# Nanobody variants against Cmr5

Target, the bacterial CRISPR type III-B/RAMP module-associated protein Cmr5: MSLTTRNKLEQGRAAMAYRYAEEGARLSKKKEYKSYVKKMPMMIKVNGLGAAVAFAFSKGAKNGEPSKDTPWGLIYHQLAEWVSTEKQLVSLGQKSFANALTELDSAQYRAVTNEVLALLNWMRRFSEGLIEGESEDI

Starting nanobody, numbered sequentially along the chain: QVQLQESGGGLVQPGGSLRLSCAASGDTISDYILGWYRQSPGKQRELVATILSSGITFHVYSVKGRFTISRENAKNAWYLQMNSLKPEDTGVYYCHAERGPDDESWGQGTQVTVSS

Folding the sequences together gives this model.
């Protein structure tokens, strides 16, 4: 990957992470959003991307679907949008993001994992800077 | 591999001002995302402000309106103008430059102390 391409990737990552953190800051449970963005990288490193995303799906669900008005549901949708729509690393078709991850080969899975971790690192930094206070819940 | 050195820290009374500078060597900064971070005693290092290569800036809520990050690519340097300083701004300030997750550099840190 050329130096110019790498620089454009990181600049784009930071800009979009700021937009995602702003969305989180508008939630009624914004403190939980900040806490979850901070914790999710370790969940991915310990349990794997698929398990962490499935957890976010389950915890963020309303009527069986992740909801953008819940902290975990918003994070789920932001990660899905980033890796599928913005980066085009995952093709969703009619599958949920969580389900689409189960179909990736090892190289794709690693690339998506690295991309998600890089995005979350910026989302954490901006969430910590935009959202005052600490969460009382996990 | 860029090498970074902070300067401009010191002891100042509440309400005072300081200007931190970061000098870079070994590479040009024009393609880097640049930042300032701080670490208070007993706390983790946290973002204070960041500036993209495009010049777009982000400041955390606790310093917005008081601190201003800027970059001077021609001098291979960037700055943090700190006005209306408060005791809670006390900490070690680090400059930071990054192009990606595995391509980042930190300065050694400069102490800022805001005390009567």
């Amino acid at each position: 990957m050329s130096l110019t391409t790498r620089n454009k990737l990181e600049q784009g990552r930071a800009a979009m992470a700021y937009r995602y953190a702003e969305e989180g800051a508008r939630l009624s449970k914004k403190k939980e959003y900040k806490s979850y963005v901070k914790k999710m990288p370790m969940m991915i490193k310990v349990n794997g991307l698929g398990a962490a995303v499935a957890f976010a799906f389950s915890k963020g669900a309303k009527n069986g679907e992740p909801s953008k008005d819940t902290p975990w549901g918003l994070i789920y949708h932001q990660l899905a949008e980033w890796v599928s729509t913005e980066k085009q690393l995952v093709s969703l078709g009619q599958k949920s993001f969580a389900n689409a991850l189960t179909e990736l080969d090892s190289a794709q899975y690693r690339a998506v994992t690295n991309e998600v971790l890089a995005l979350l690192n910026w989302m954490r930094r901006f969430s910590e800077g935009l959202i005052e206070g600490e969460s009382e819940d996990i | 591999q860029v090498q970074l050195q902070e300067s401009g820290g010191g002891l100042v009374q509440p309400g005072g001002s300081l200007r931190l500078s970061c000098a870079a060597s070994g590479d040009t900064i024009s393609d880097y995302i640049l930042g300032w971070y701080r670490q208070s005693p007993g706390k983790q290092r946290e973002l204070v402000a960041t500036i993209l290569s495009s010049g777009i800036t982000f400041h955390v809520y606790s310093v917005k309106g008081r601190f201003t990050i800027s970059r001077e690519n021609a001098k291979n340097a960037w700055y943090l103008q700190m006005n209306s300083l408060k005791p809670e701004d006390t900490g070690v300030y680090y400059c930071h430059a990054e192009r990606g997750p595995d391509d980042e550099s930190w300065g050694q840190g400069t102490q800022v102390t805001v005390s009567s």

All structures and binding outcomes were predicted from modeled interfaces rather than measured.

## Leu52→Phe and Phe58→Tyr

In the binder's CDR2, Leu52 grazed target Gln11 and Ala14, while Phe58 packed against target Tyr18 and Phe126. With both changed, the variant was predicted to fall far short of the template, the best design so far (here the starting nanobody). No reliable pose emerged. The larger ring at 52 or the added hydroxyl at 58 may have fitted poorly.

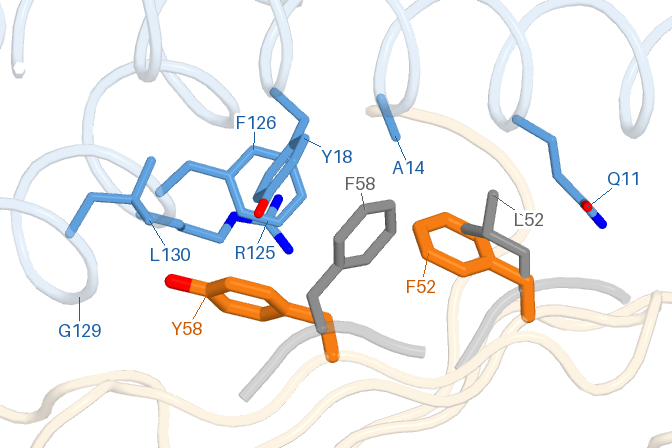
Leu52→Phe and Phe58→Tyr near target Gln11, Ala14, Tyr18 and Phe126, with old side chains gray, new ones orange and target residues blue. Throughout, dashed lines are the polar contacts of just the one model drawn; the description keeps to bonds found in a majority of the models.

## Glu98→Leu

Glu98, in CDR3, formed a salt bridge with target Arg125 and rested on Trp122, close to the like-charged Glu10. Modeling suggested that leucine here cost much of the affinity. The complex could not be modeled with confidence, perhaps because leucine offered neither charged neighbor a polar partner.

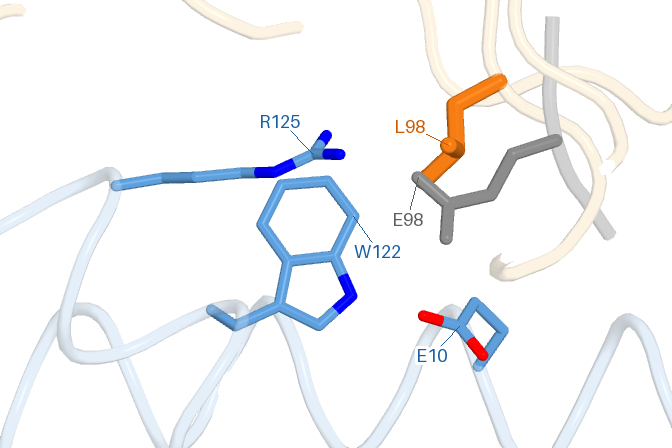
Glu98→Leu with target Glu10, Trp122 and Arg125.

## Ile33→Val and Ser53→Glu

Ile33, in CDR1, lay against target Glu10, Gln11 and Trp122, and Ser53, in CDR2, hydrogen-bonded to Gln11 through both backbone and side chain. The variant came out level with the template in prediction and was not kept. Val33 retained the packing and added target Ala14, while Glu53 kept only the backbone bond. Binder Tyr32 gained a backbone bond to Gln11, and binder Glu98 packed against Glu10, so gains and losses may have canceled.

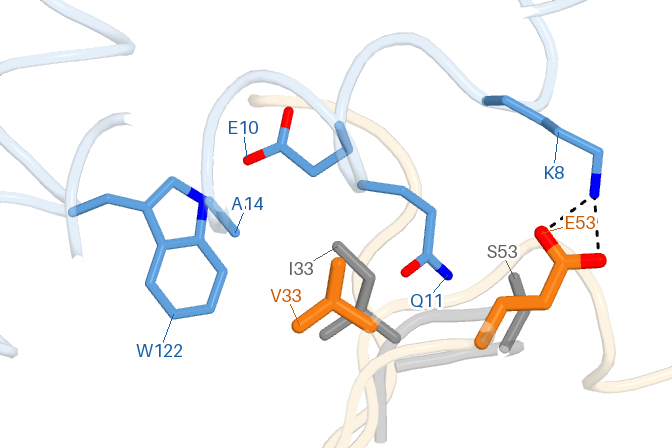
Ile33→Val and Ser53→Glu with target Glu10, Gln11, Ala14 and Trp122.

## Ser53→His

Histidine replaced the serine that hydrogen-bonded to target Gln11. This variant was predicted to bind more loosely. His53 kept the backbone bond but only packed against Gln11 with its side chain, and binder Asp31 lost its packing on target Asn7. The bulky ring may have shifted this edge of the interface.

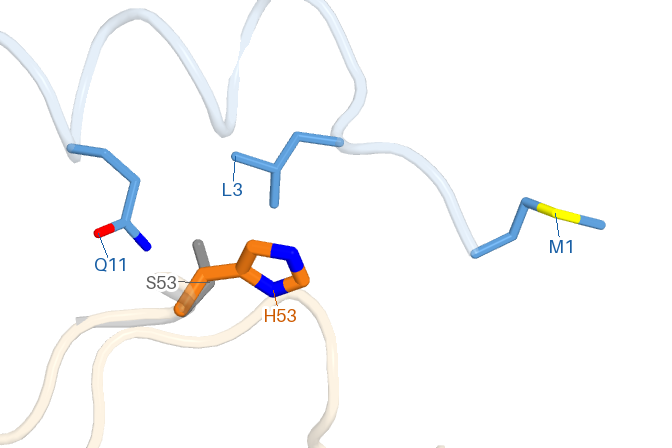
Ser53→His with target Met1, Leu3 and Gln11.

## Phe58→Asn

The binder's Phe58 rested against target Tyr18 and Phe126. With asparagine in its place, the predicted hold on the target weakened sharply. No dependable pose was found, probably because a small polar amide could not cover this aromatic patch.

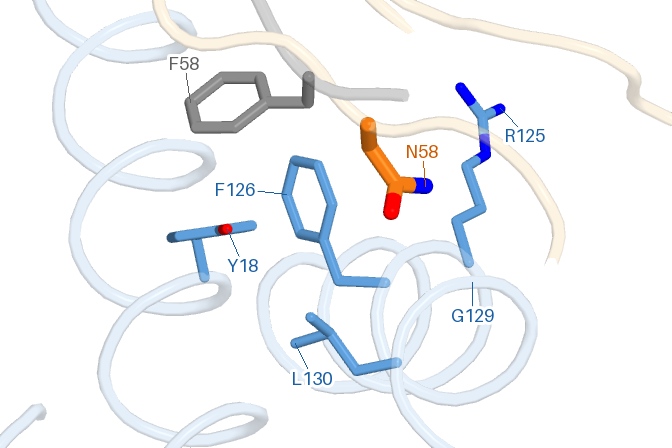
Phe58→Asn with target Tyr18, Phe126 and neighboring residues.

## Pro101→Ile

Pro101, in CDR3, made only glancing contact with target Glu10, Arg13 and Ala118. The isoleucine variant underperformed the template in the model. Ile101 did pack against Ala118, so the contacts did not explain the loss. Proline's constrained backbone may have helped shape the loop.

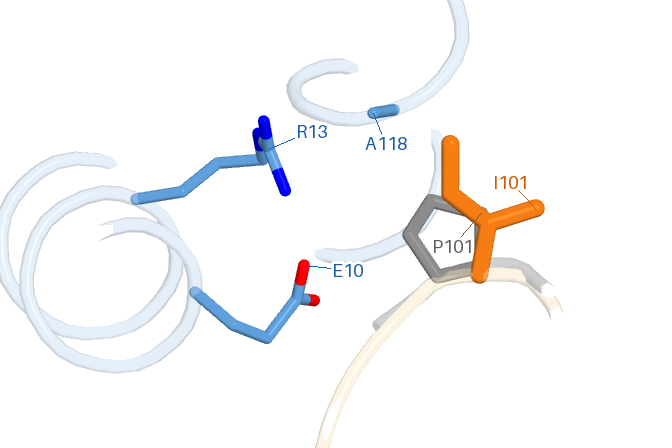
Pro101→Ile with target Glu10, Arg13 and Ala118.

## Ile33→Arg

The binder's Ile33 packed against target Glu10, Gln11 and Trp122. Modeling indicated a large loss of affinity with arginine. No convincing pose remained. Although Glu10 offered an opposite charge, the site probably suited a compact nonpolar side chain better than a long, charged one.

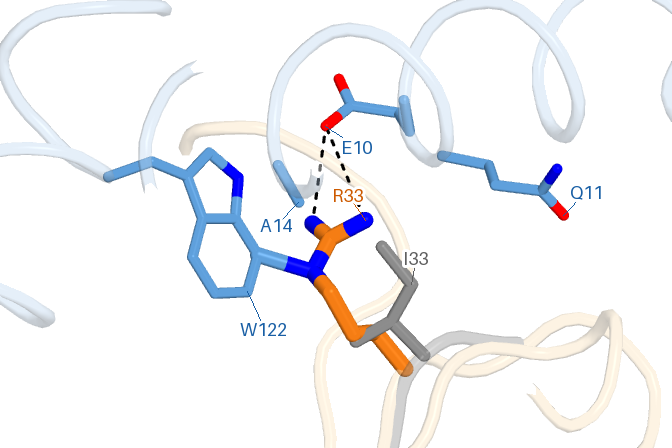
Ile33→Arg with target Glu10, Gln11, Ala14 and Trp122.

## Glu98→Gln

The binder's Glu98 lay on target Trp122, between the opposite charge of Arg125 and the like charge of Glu10. The glutamine variant came out ahead in prediction and became the template. Gln98 stayed on Trp122 and hydrogen-bonded to both Glu10 and Arg125. Binder Glu104 now formed a salt bridge with Arg125, and Pro101 settled against target Ala118. The neutral amide probably relieved the repulsion while preserving the polar bonding that leucine could not supply.

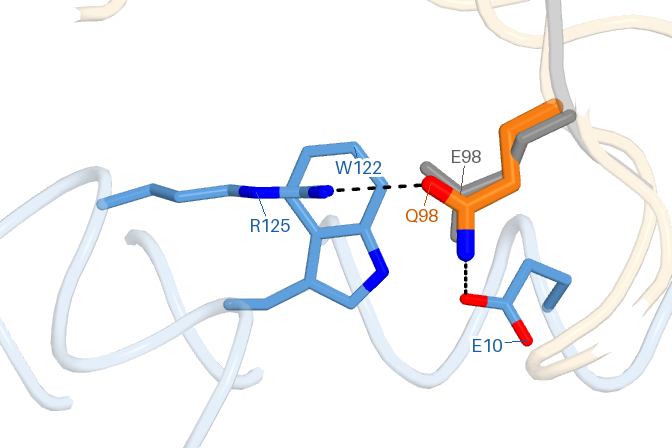
Glu98→Gln with target Glu10, Trp122 and Arg125.

## Asp31→Lys

In the new template, Asp31 of CDR1 packed against and hydrogen-bonded to target Asn7, and its backbone bonded to Gln11. The lysine variant was predicted to bind much like the template and was not kept. Lys31 lost only the hydrogen bond to Asn7, suggesting that neither this bond nor the negative charge was essential.

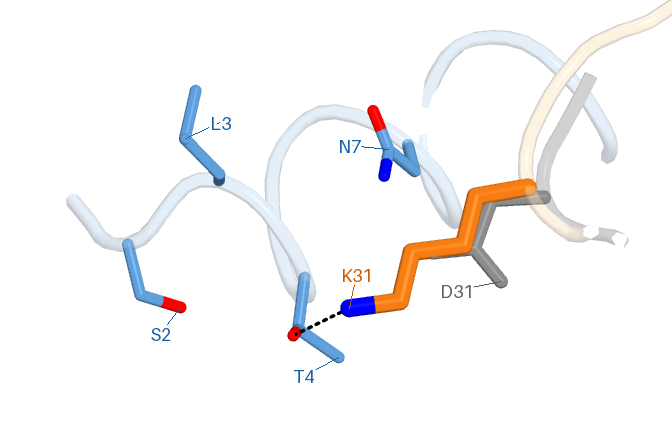
Asp31→Lys with target Ser2, Leu3, Thr4 and Asn7.

## Pro101→Gly

The binder's Pro101 now packed against target Ala118. With glycine there, the modeled grip loosened greatly. Gly101 left Ala118 and only brushed target Arg6. Removing the ring sacrificed packing and probably made CDR3 more flexible.

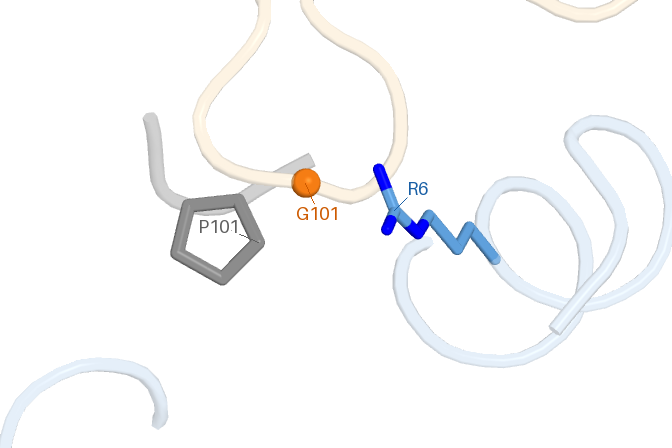
Pro101→Gly near target Arg6, with the old binder laid onto the new pose.

## Ser53→Thr and Pro101→Tyr

The binder's Ser53 hydrogen-bonded to target Gln11, and Pro101 lay against target Ala118. The double variant performed far below the template in prediction. Thr53 packed against Gln11 without the hydrogen bonds. Tyr101 kept the Ala118 contact and gained a backbone bond to target Glu10, while binder Asp103 gained a salt bridge with target Arg6. The lost bonds or the lost proline may have outweighed these gains, but their effects could not be separated.

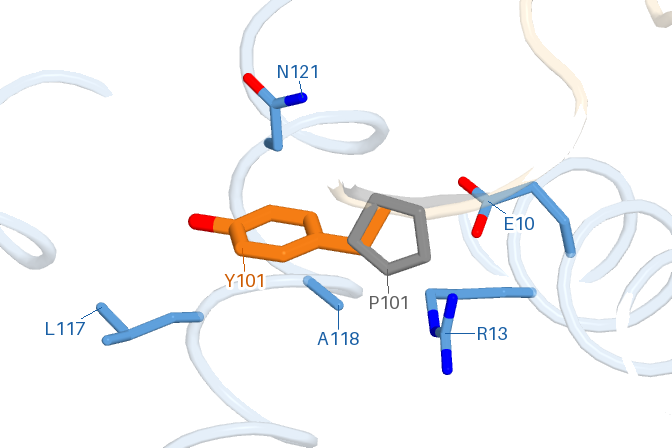
Pro101→Tyr with target Glu10, Arg13, Ala118 and Asn121.

## Asp31→Val and Leu52→Phe

The binder's Asp31 contacted target Asn7 and Gln11, and Leu52 packed against target Ala15. Modeling suggested that the two changes together raised affinity, and both entered the template alongside Gln98. Val31 kept the Asn7 packing and the backbone bond to Gln11 but lost the hydrogen bond to Asn7. Phe52 covered both Ala14 and Ala15, while binder Thr50 lost its packing on target Phe126.

Added nonpolar contact may have helped, although neither change was isolated. The result also cast suspicion on Tyr58 in the first variant, which had used a different template.

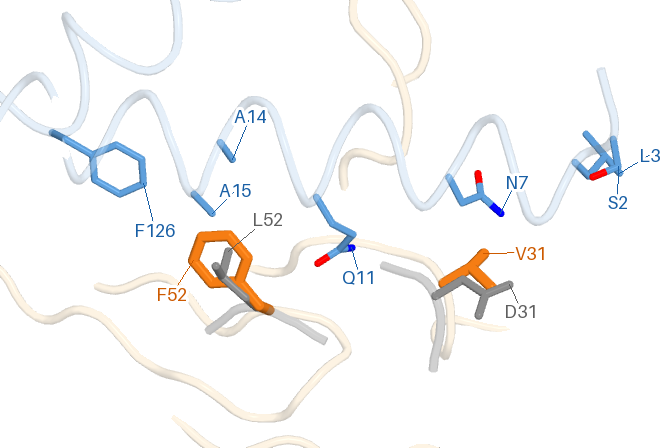
Asp31→Val and Leu52→Phe with target Asn7, Gln11, Ala14, Ala15 and Phe126.

## Phe52→Val

The binder's Phe52 spanned target Ala14 and Ala15. The valine variant fell behind the template in prediction. Val52 merely grazed target Gln11, although binder Thr50 regained its contact with Phe126. Valine was probably too short to reach the flat helical surface formed by the alanines.

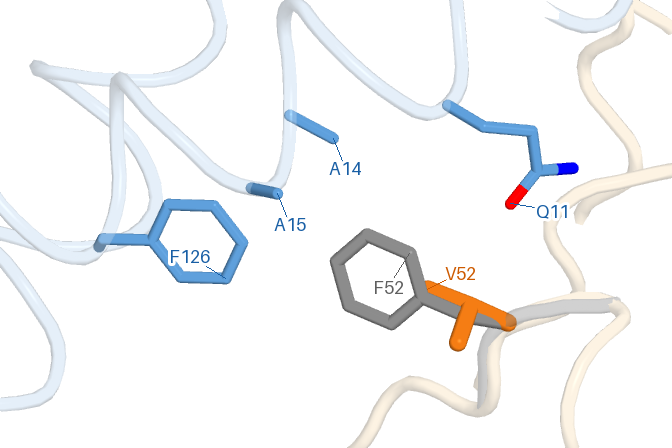
Phe52→Val with target Gln11, Ala14, Ala15 and Phe126.

## Phe58→Asn and Gln98→Glu

The binder's Phe58 packed against target Tyr18, Phe126, Gly129 and Leu130, while Gln98 lay on Trp122 and linked Glu10 and Arg125. The variant was predicted to bind far more loosely. It yielded no trustworthy pose. Both changes probably contributed, since asparagine alone had been very unfavorable at 58 and glutamate had trailed glutamine at 98.

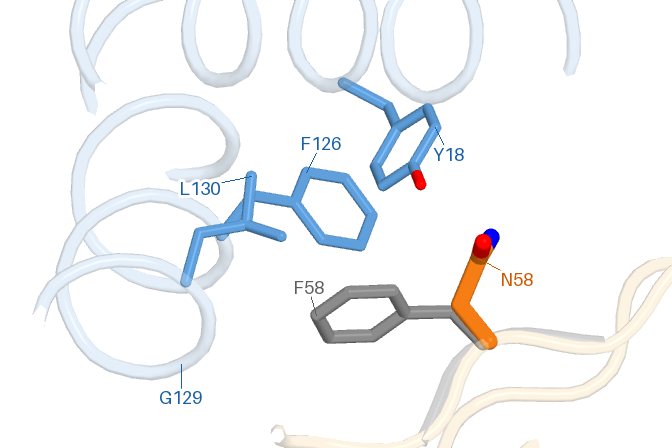
Phe58→Asn with target Tyr18, Phe126, Gly129 and Leu130, the variant laid onto the earlier design's pose.

## Ile56→Leu

Ile56, in CDR2, had no persistent contact with the target. With leucine there, the predicted hold was about the same, and the template was retained. Leu56 also made no lasting contact, which probably explained the neutral result.

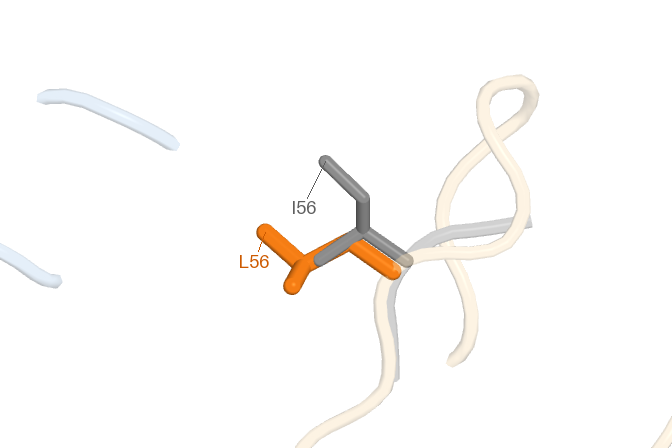
Ile56→Leu, with no target residue close enough to be drawn.

## Final design and the target's preferences

The best design carried Asp31→Val, Leu52→Phe and Glu98→Gln. It was predicted to bind far better than the starting nanobody, with a confidently modeled interface.

Final nanobody: QVQLQESGGGLVQPGGSLRLSCAASGDTISVYILGWYRQSPGKQRELVATIFSSGITFHVYSVKGRFTISRENAKNAWYLQMNSLKPEDTGVYYCHAQRGPDDESWGQGTQVTVSS

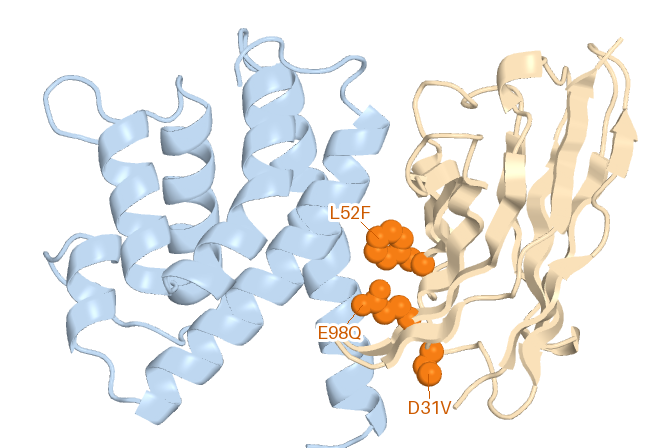
The final complex, with the target pale blue, the binder pale orange and the side chains that differ from the start as orange spheres.

The predictions favored nonpolar cover for the target's helices: binder Phe58 against Tyr18 and Phe126, a large side chain such as Phe52 over Ala14 and Ala15, and a compact one at 33 beside Trp122. Between target Glu10 and Arg125, they favored the neutral, hydrogen-bonding Gln98. Ser53 at target Gln11 and Pro101 at target Ala118 were never bettered, whereas binder positions 31 and 56 tolerated the changes tried.

Further contacts came from untested binder positions. Framework Tyr37, Leu47, Val60 and Tyr61 engaged the target from Arg125 to Glu132, while Asp103 and Glu104 formed salt bridges with target Arg6 and Arg125, respectively.

The predictions argued against arginine at binder position 33, valine at 52, histidine at 53, asparagine and possibly tyrosine at 58, leucine or glutamate at 98, and replacing the proline at 101.